Biochemist: The target is a bacterial GrpB family protein, and the site mixes aromatic and aliphatic side chains with charges of both signs. How does a 63-residue minibinder cover the greasy parts while accommodating the charges?

The target sequence is: MRFYPAEQYQAACRKMFERYERDIKKLLPNARVEHVGASSIPLTVSKGDLDIFVGIQFNELEDALERLTTLGFKEKFDTLRTPELCMLESISSDDVALQVVANGSEFECFLRFRDRLRASADLVEKYNTLKMSCEGW

The starting binder is: RRSLYRKVYRLILVLLYYVFFGEEFDEDTLRFLLSSEEALEILYENEEFKALYFFLYRDILDF

Folding the sequences together gives this model.
């Protein structure tokens, strides 16, 4: 596993996020679409994958999941799945994952994780150190 | 041996402790809790942290 410095991958990830955000909002106009994960956090090393948070009203979540398959996403089964959370992965060559979350649920934690790392260089360093300790495994 | 899996499991949960509880506990208390397998399992059983675990696991070990 190899991790790249932020300056090598984050600009490309932001452009890819903007493209997926546009397509998702067209399909799901009321969705909350946010950039999350390492590529959304300055100075974070990463493989260069893109993670997207998709916030949906609870009563619309299952319909939203079906619609997202039309954009080339499928459920990732080796993860936590609840009535309020479904993680999807792209079937394309793009390395993109969606965290589909019921608005107001505890699974808005993906936003809180991002926000706390954005606010703390020390936490980013801990996260980078963790990743680098696993490099080459 | 599940040493790689076990190491990554511990490292992720340690990170989550610092992100969400690093300001609530002093360093000695954090170090004690993080050395306990039982304490790590209690944290992992919280669904919020379990979701973050799978999210971070993919980021670190996904191939």

Structural biologist: Its first and fourth helices lie against target F110, F113, Y127 and L130, with acidic D49, D51 and D95 nearby. Every structure and binding verdict here is computed from a modeled interface, not measured.

Biochemist: Is the F20V/E48P variant predicted to be a poorer binder than the starting design?

Structural biologist: Yes, far poorer. Binder F20 lies against target F113 and R116, whereas valine keeps only a backbone hydrogen bond to R116. Proline forfeits binder E48's salt bridge to target R112 and may strain the helix. The start remains the running best.

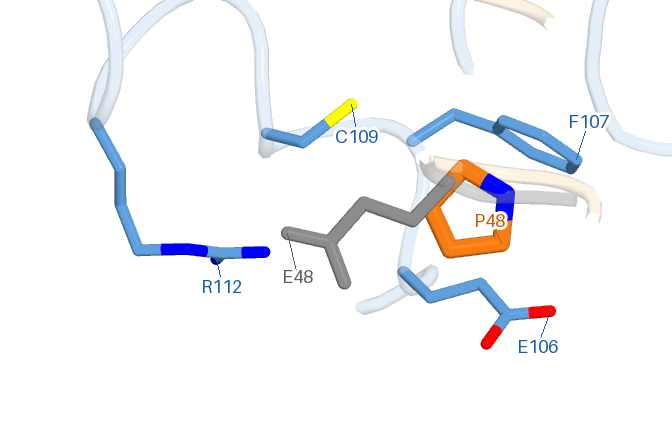
E48P near target E106, C109 and R112, with the old side chain gray, the new one orange and target residues blue. In every panel, a dashed line is a polar contact in that particular model; a bond that most other predictions lack is treated as absent in the text.

Biochemist: Which should bind more tightly, L11A/E48Q/F54R or the running best?

Structural biologist: Neither; they look equivalent, so the running best stays. Alanine still reaches target L130, and glutamine swaps the R112 salt bridge for a hydrogen bond. Arginine only grazes target D78, T79 and L80, which binder F54 covers. A new bridge from binder E23 to target R116 may compensate.

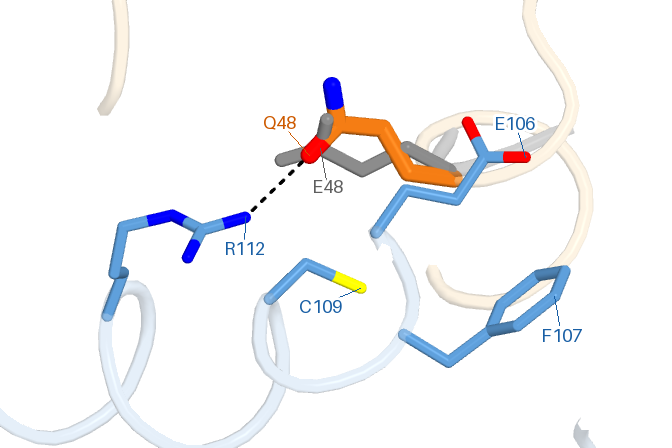
E48Q beside target E106, C109 and R112.

Biochemist: Is predicted binding enhanced by L15G/E47F/A51R?

Structural biologist: No, greatly diminished, with no reliable placement. Glycine removes the side chain touching target K126, Y127 and L130. Binder E47 and A51 both meet target F107, where larger residues might not fit.

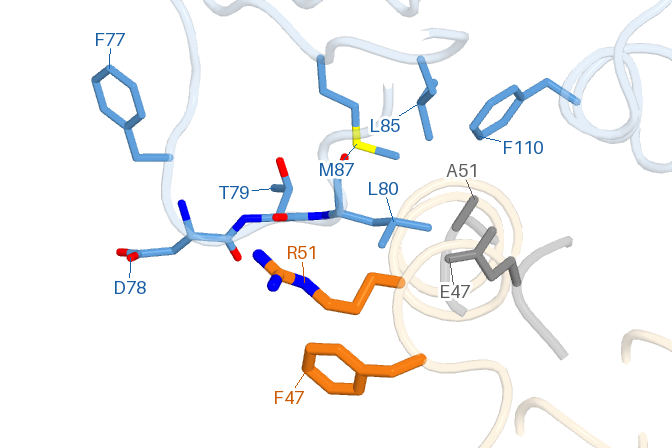
A51R and E47F laid onto the earlier design's pose, near target L80, M87 and F110.

Biochemist: Would the binder bind better or worse after D59W/F63M?

Structural biologist: Much worse, apparently; the model cannot settle on a complex. Binder D59 hydrogen-bonds to target Y127 and pairs with K131, a charge pairing tryptophan cannot supply. Binder F63 has no lasting contact, so I suspect position 59.

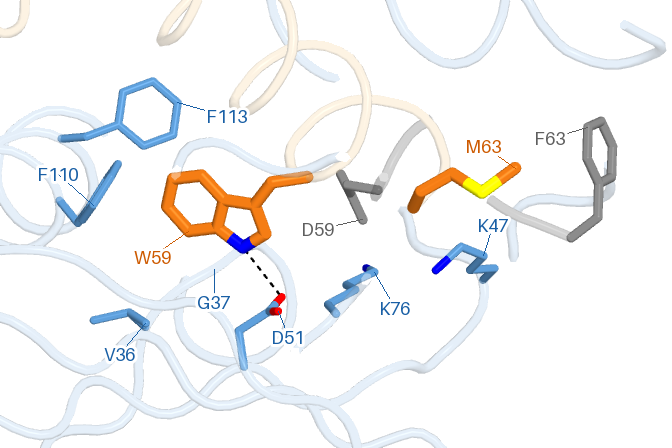
D59W and F63M with target K47, D51 and K76.

Biochemist: What does L11M/F55W/L56F do to binding?

Structural biologist: It is predicted to impair it severely, leaving the docking uncertain. Binder L11 touches target L130, F55 sits among G37, D51, Q99 and F110, and L56 meets F113 and Y127. Bigger rings may overcrowd those last two positions.

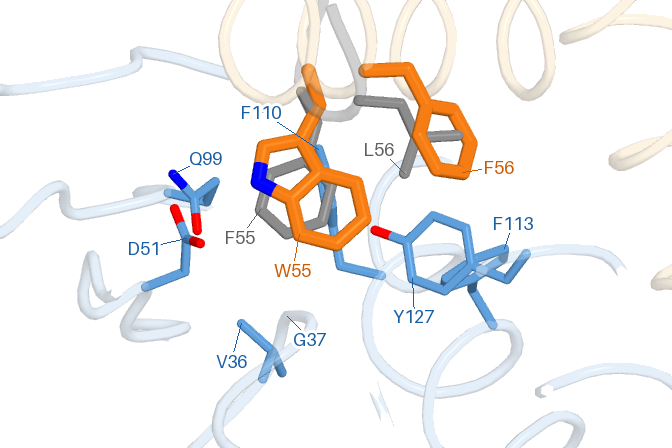
F55W and L56F among target G37, F110, F113 and Y127.

Biochemist: True or false: V19F/L56H/R58K would boost predicted affinity.

Structural biologist: False; it falls steeply, and no dependable complex emerges. Binder V19 nestles among target F113, R116, L117 and L123, perhaps too snugly for phenylalanine. Histidine brings polarity against target F113, and lysine may not reproduce binder R58's bridges to D49, D51 and D95.

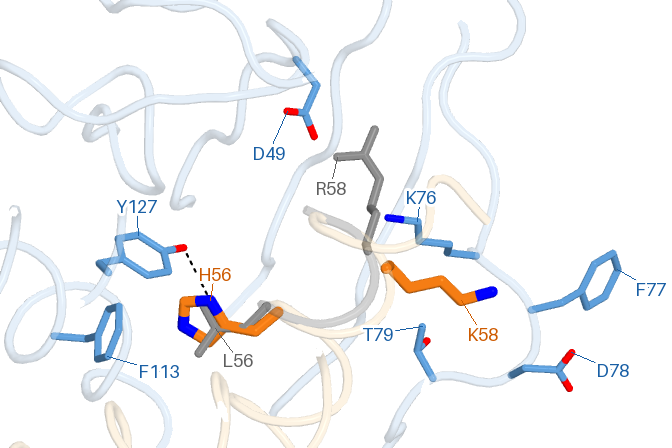
R58K and L56H with target D49, K76, F113 and Y127.

Biochemist: Is L15M/E48Y/F55A expected to be a poorer binder than the running best?

Structural biologist: Yes, poorer. Methionine extends position 15's reach to target L117 and L123, but tyrosine loses the R112 bridge. Alanine at 55 keeps only target F110, abandoning G37, D51 and Q99. The losses presumably outweigh the gain.

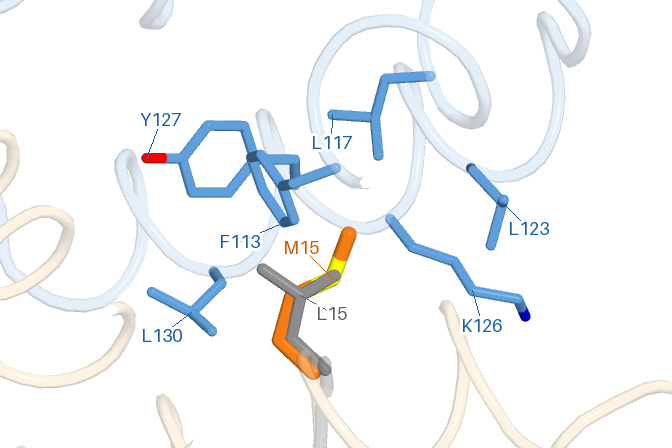
L15M among target L117, L123, Y127 and L130.

Biochemist: Which does the model favor, L4F/I12T/F20D or the running best?

Structural biologist: The running best, by a wide margin. Position 4 still meets target W137, and binder I12 has only a faint L130 contact to lose. Aspartate at 20, however, gives up target F113 and R116, while binder V19 slips off L117 and L123. Losing F20's ring is again a plausible cause.

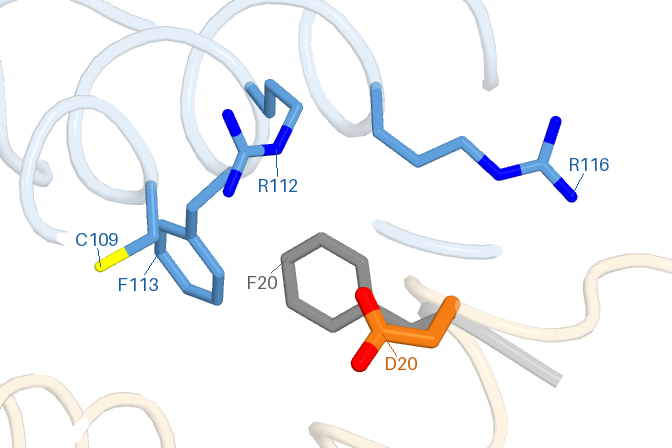
F20D near target R112, F113 and R116.

Biochemist: Does A51V/I60V enhance predicted binding?

Structural biologist: No, it diminishes it. Valine at 51 adds target L80 and F110 to F107, and position 60 retains L130 and C134. But binder L15, K50 and F54 let go of target L130, L80 and T79 respectively, suggesting that the helices shift.

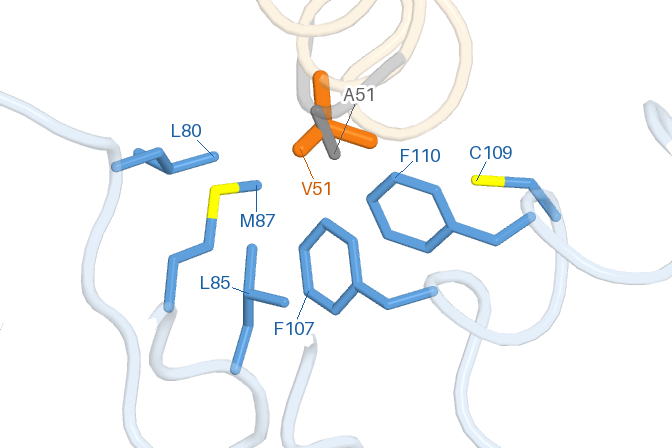
A51V beside target L80, F107 and F110.

Biochemist: Better or worse after V19W/L56V/F63I?

Structural biologist: Far worse in the prediction, with no credible binding arrangement. Tryptophan probably overfills binder V19's niche by target F113 and L123, while the shorter valine at 56 may fall short of F113 and Y127. Position 63 has no stable contact to surrender.

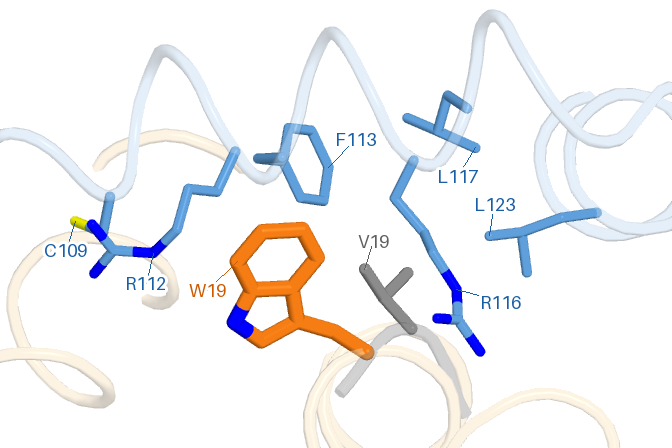
V19W against target F113, R116, L117 and L123.

Biochemist: Explain what F54D/F55M/D62G does to binding.

Structural biologist: It is predicted to enhance it, and this variant becomes the running best. Aspartate at 54 trades broad ring contact for a hydrogen bond to target L80's backbone. Flexible methionine keeps target G37, D51 and F110 and exchanges Q99 for F113. Glycine removes an acid near target D95, and binder R58 gains a bridge to E89. Any of these could contribute.

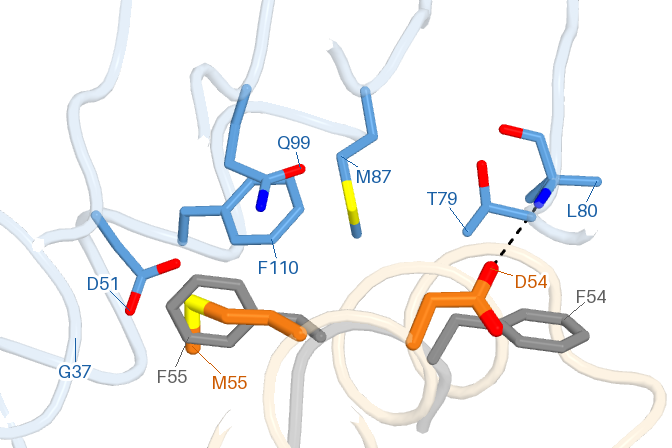
F55M and F54D with target G37, D51, L80 and F110.

Biochemist: True or false: adding Y18E/D59E would raise affinity.

Structural biologist: False; predicted affinity stays level, and neither replacement is kept. Binder E18 adds a salt bridge to tyrosine's contact with target K126. E59 keeps the Y127 hydrogen bond and reaches target K131, which D59 does not bridge in the running best. Binder R58 loses target E89, perhaps offsetting this.

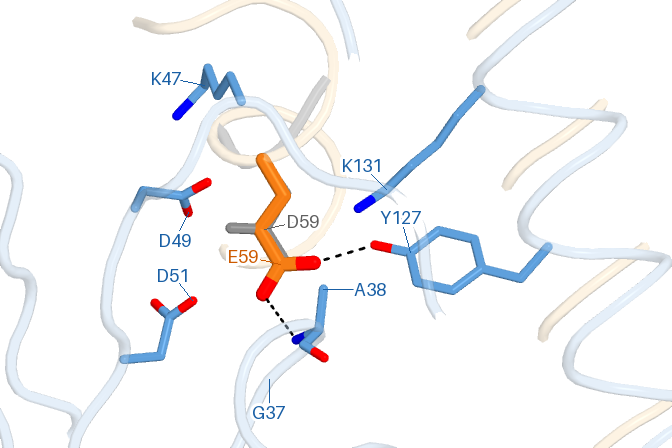
D59E near target A38, Y127 and K131.

Biochemist: Is Y18Q/E48K/M55R a poorer binder than the running best?

Structural biologist: Yes, far poorer by prediction, and its position is unresolved. Glutamine replaces the ring against target K126. Lysine would face target R112 with like charge, and arginine would bring charge where methionine touches F110 and F113. Both seem costly.

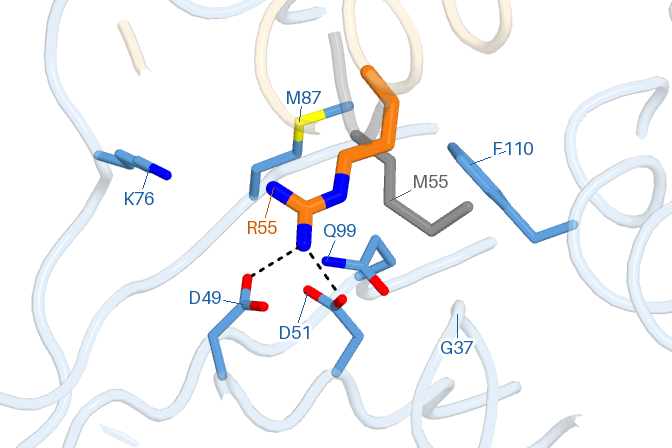
M55R among target G37, D51 and F110.

Biochemist: Compare K7E/F63W with the running best: which should bind more tightly?

Structural biologist: They look alike, so the running best stands. Glutamate loses binder K7's hydrogen bond to target S133's backbone. Tryptophan rests against target K76, T79 and M87, where phenylalanine merely brushes K76. Gain and loss may cancel.

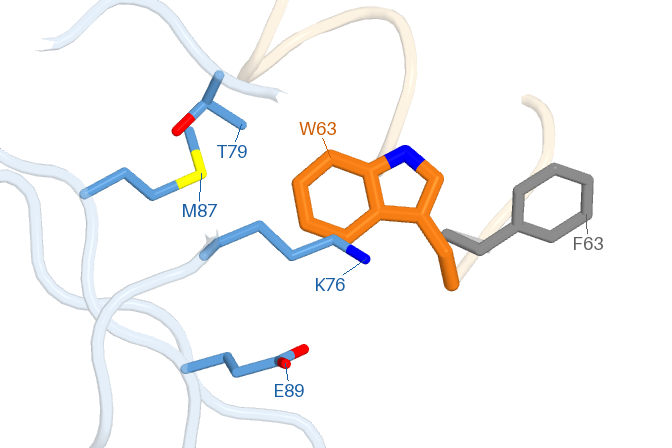
F63W beside target K76, T79 and M87.

Biochemist: Is binding enhanced by L40A/L61V?

Structural biologist: No, the model has it diminished. Valine largely withdraws from binder L61's contact with target M1. Position 40 makes no persistent target contact either way, so the contacts explain little; alanine might weaken the binder's own fold.

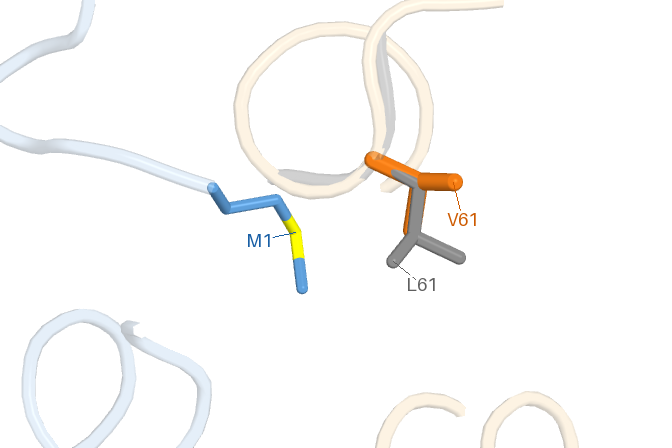
L61V next to target M1.

Biochemist: After L52R/F63Y, is the binder expected to hold the target more tightly or less?

Structural biologist: Much less tightly, it appears, with no trustworthy docking. Binder L52 sits against target C109, F110 and F113, a greasy patch where arginine's charge would be poorly solvated. That seems a likelier cause than tyrosine at 63, a position that only skims target K76.

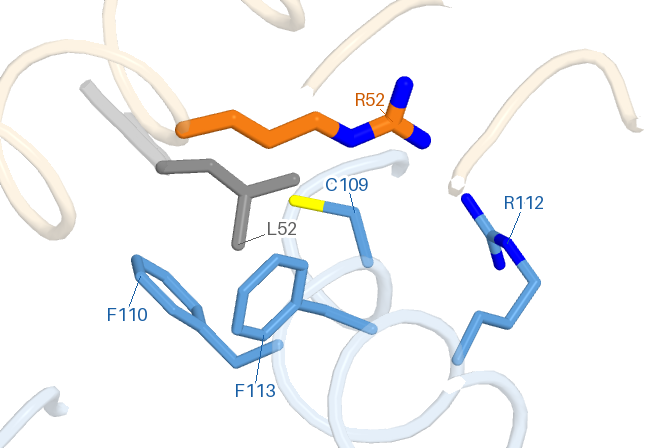
L52R facing target C109, F110 and F113.

Biochemist: What does L4E/D59E do to binding?

Structural biologist: It enhances predicted binding and becomes the running best. Binder E4 keeps target W137 but leaves C134, and binder V8 now meets W137 too. The longer acid at 59 bridges to target K131 while holding Y127. Since D59E gives no net gain alongside Y18E, it cannot take sole credit.

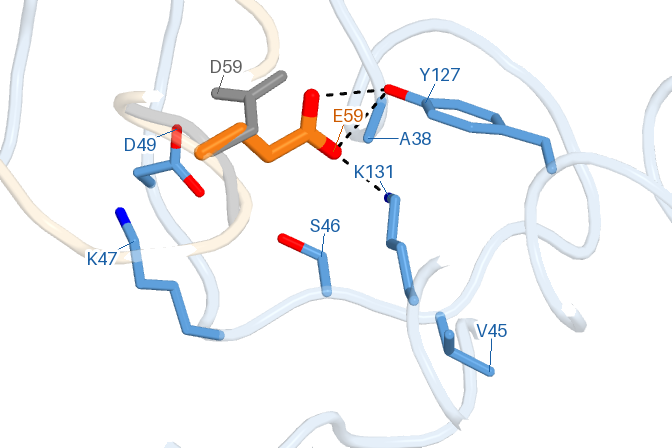
D59E with target K47, D49, Y127 and K131.

Biochemist: True or false: V19I/L52A would boost affinity.

Structural biologist: False; computed affinity drops sharply. Isoleucine keeps target F113 and R116, exchanging L123 for L117. Alanine loses C109 and F113 and scarcely reaches F110, probably leaving a cavity. Binder L15 also loses target F113 and K126, and F20 loses R116.

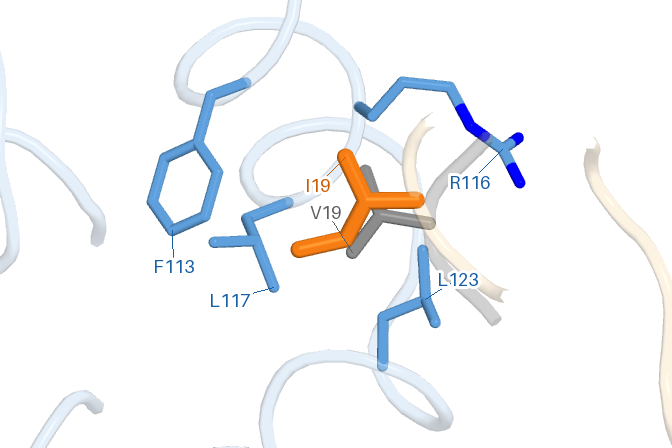
V19I among target F113, R116, L117 and L123.

Biochemist: Which design is best overall?

Structural biologist: The one carrying L4E/F54D/F55M/D59E/D62G, predicted to bind far better than the start, with a confidently modeled interface.

Its sequence is: RRSEYRKVYRLILVLLYYVFFGEEFDEDTLRFLLSSEEALEILYENEEFKALYDMLYREILGF

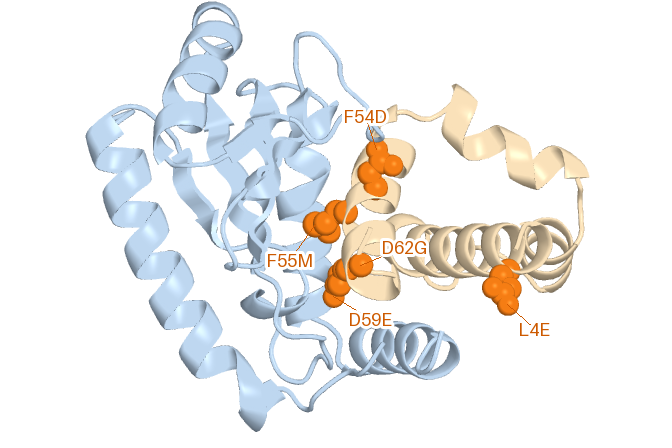
The final complex, target pale blue and binder pale orange, with side chains that differ from the start as orange spheres.

Biochemist: So what does this target want from a binder?

Structural biologist: The predictions favor a closely fitted hydrophobic center, though every variant combines replacements, so individual roles are inferred. Binder L15, L16, V19, F20, L52, M55 and L56 surround target F113, while small A51 sits against F107 and F110, and L11 and I60 cover L130.

Around that center, they favor matched polar partners: an acid or glutamine at binder position 48 for target R112, aspartate at 54 for L80's backbone, arginine at 58 for D49, E89 and D95, and an acid at 59 for Y127 and K131.

They disfavor large rings at binder positions 19 and 59, losing the ring at 20, departing from leucine at 52 or 56, and either alanine or arginine at 52 and 55. Extra contacts alone do not ensure better predicted binding.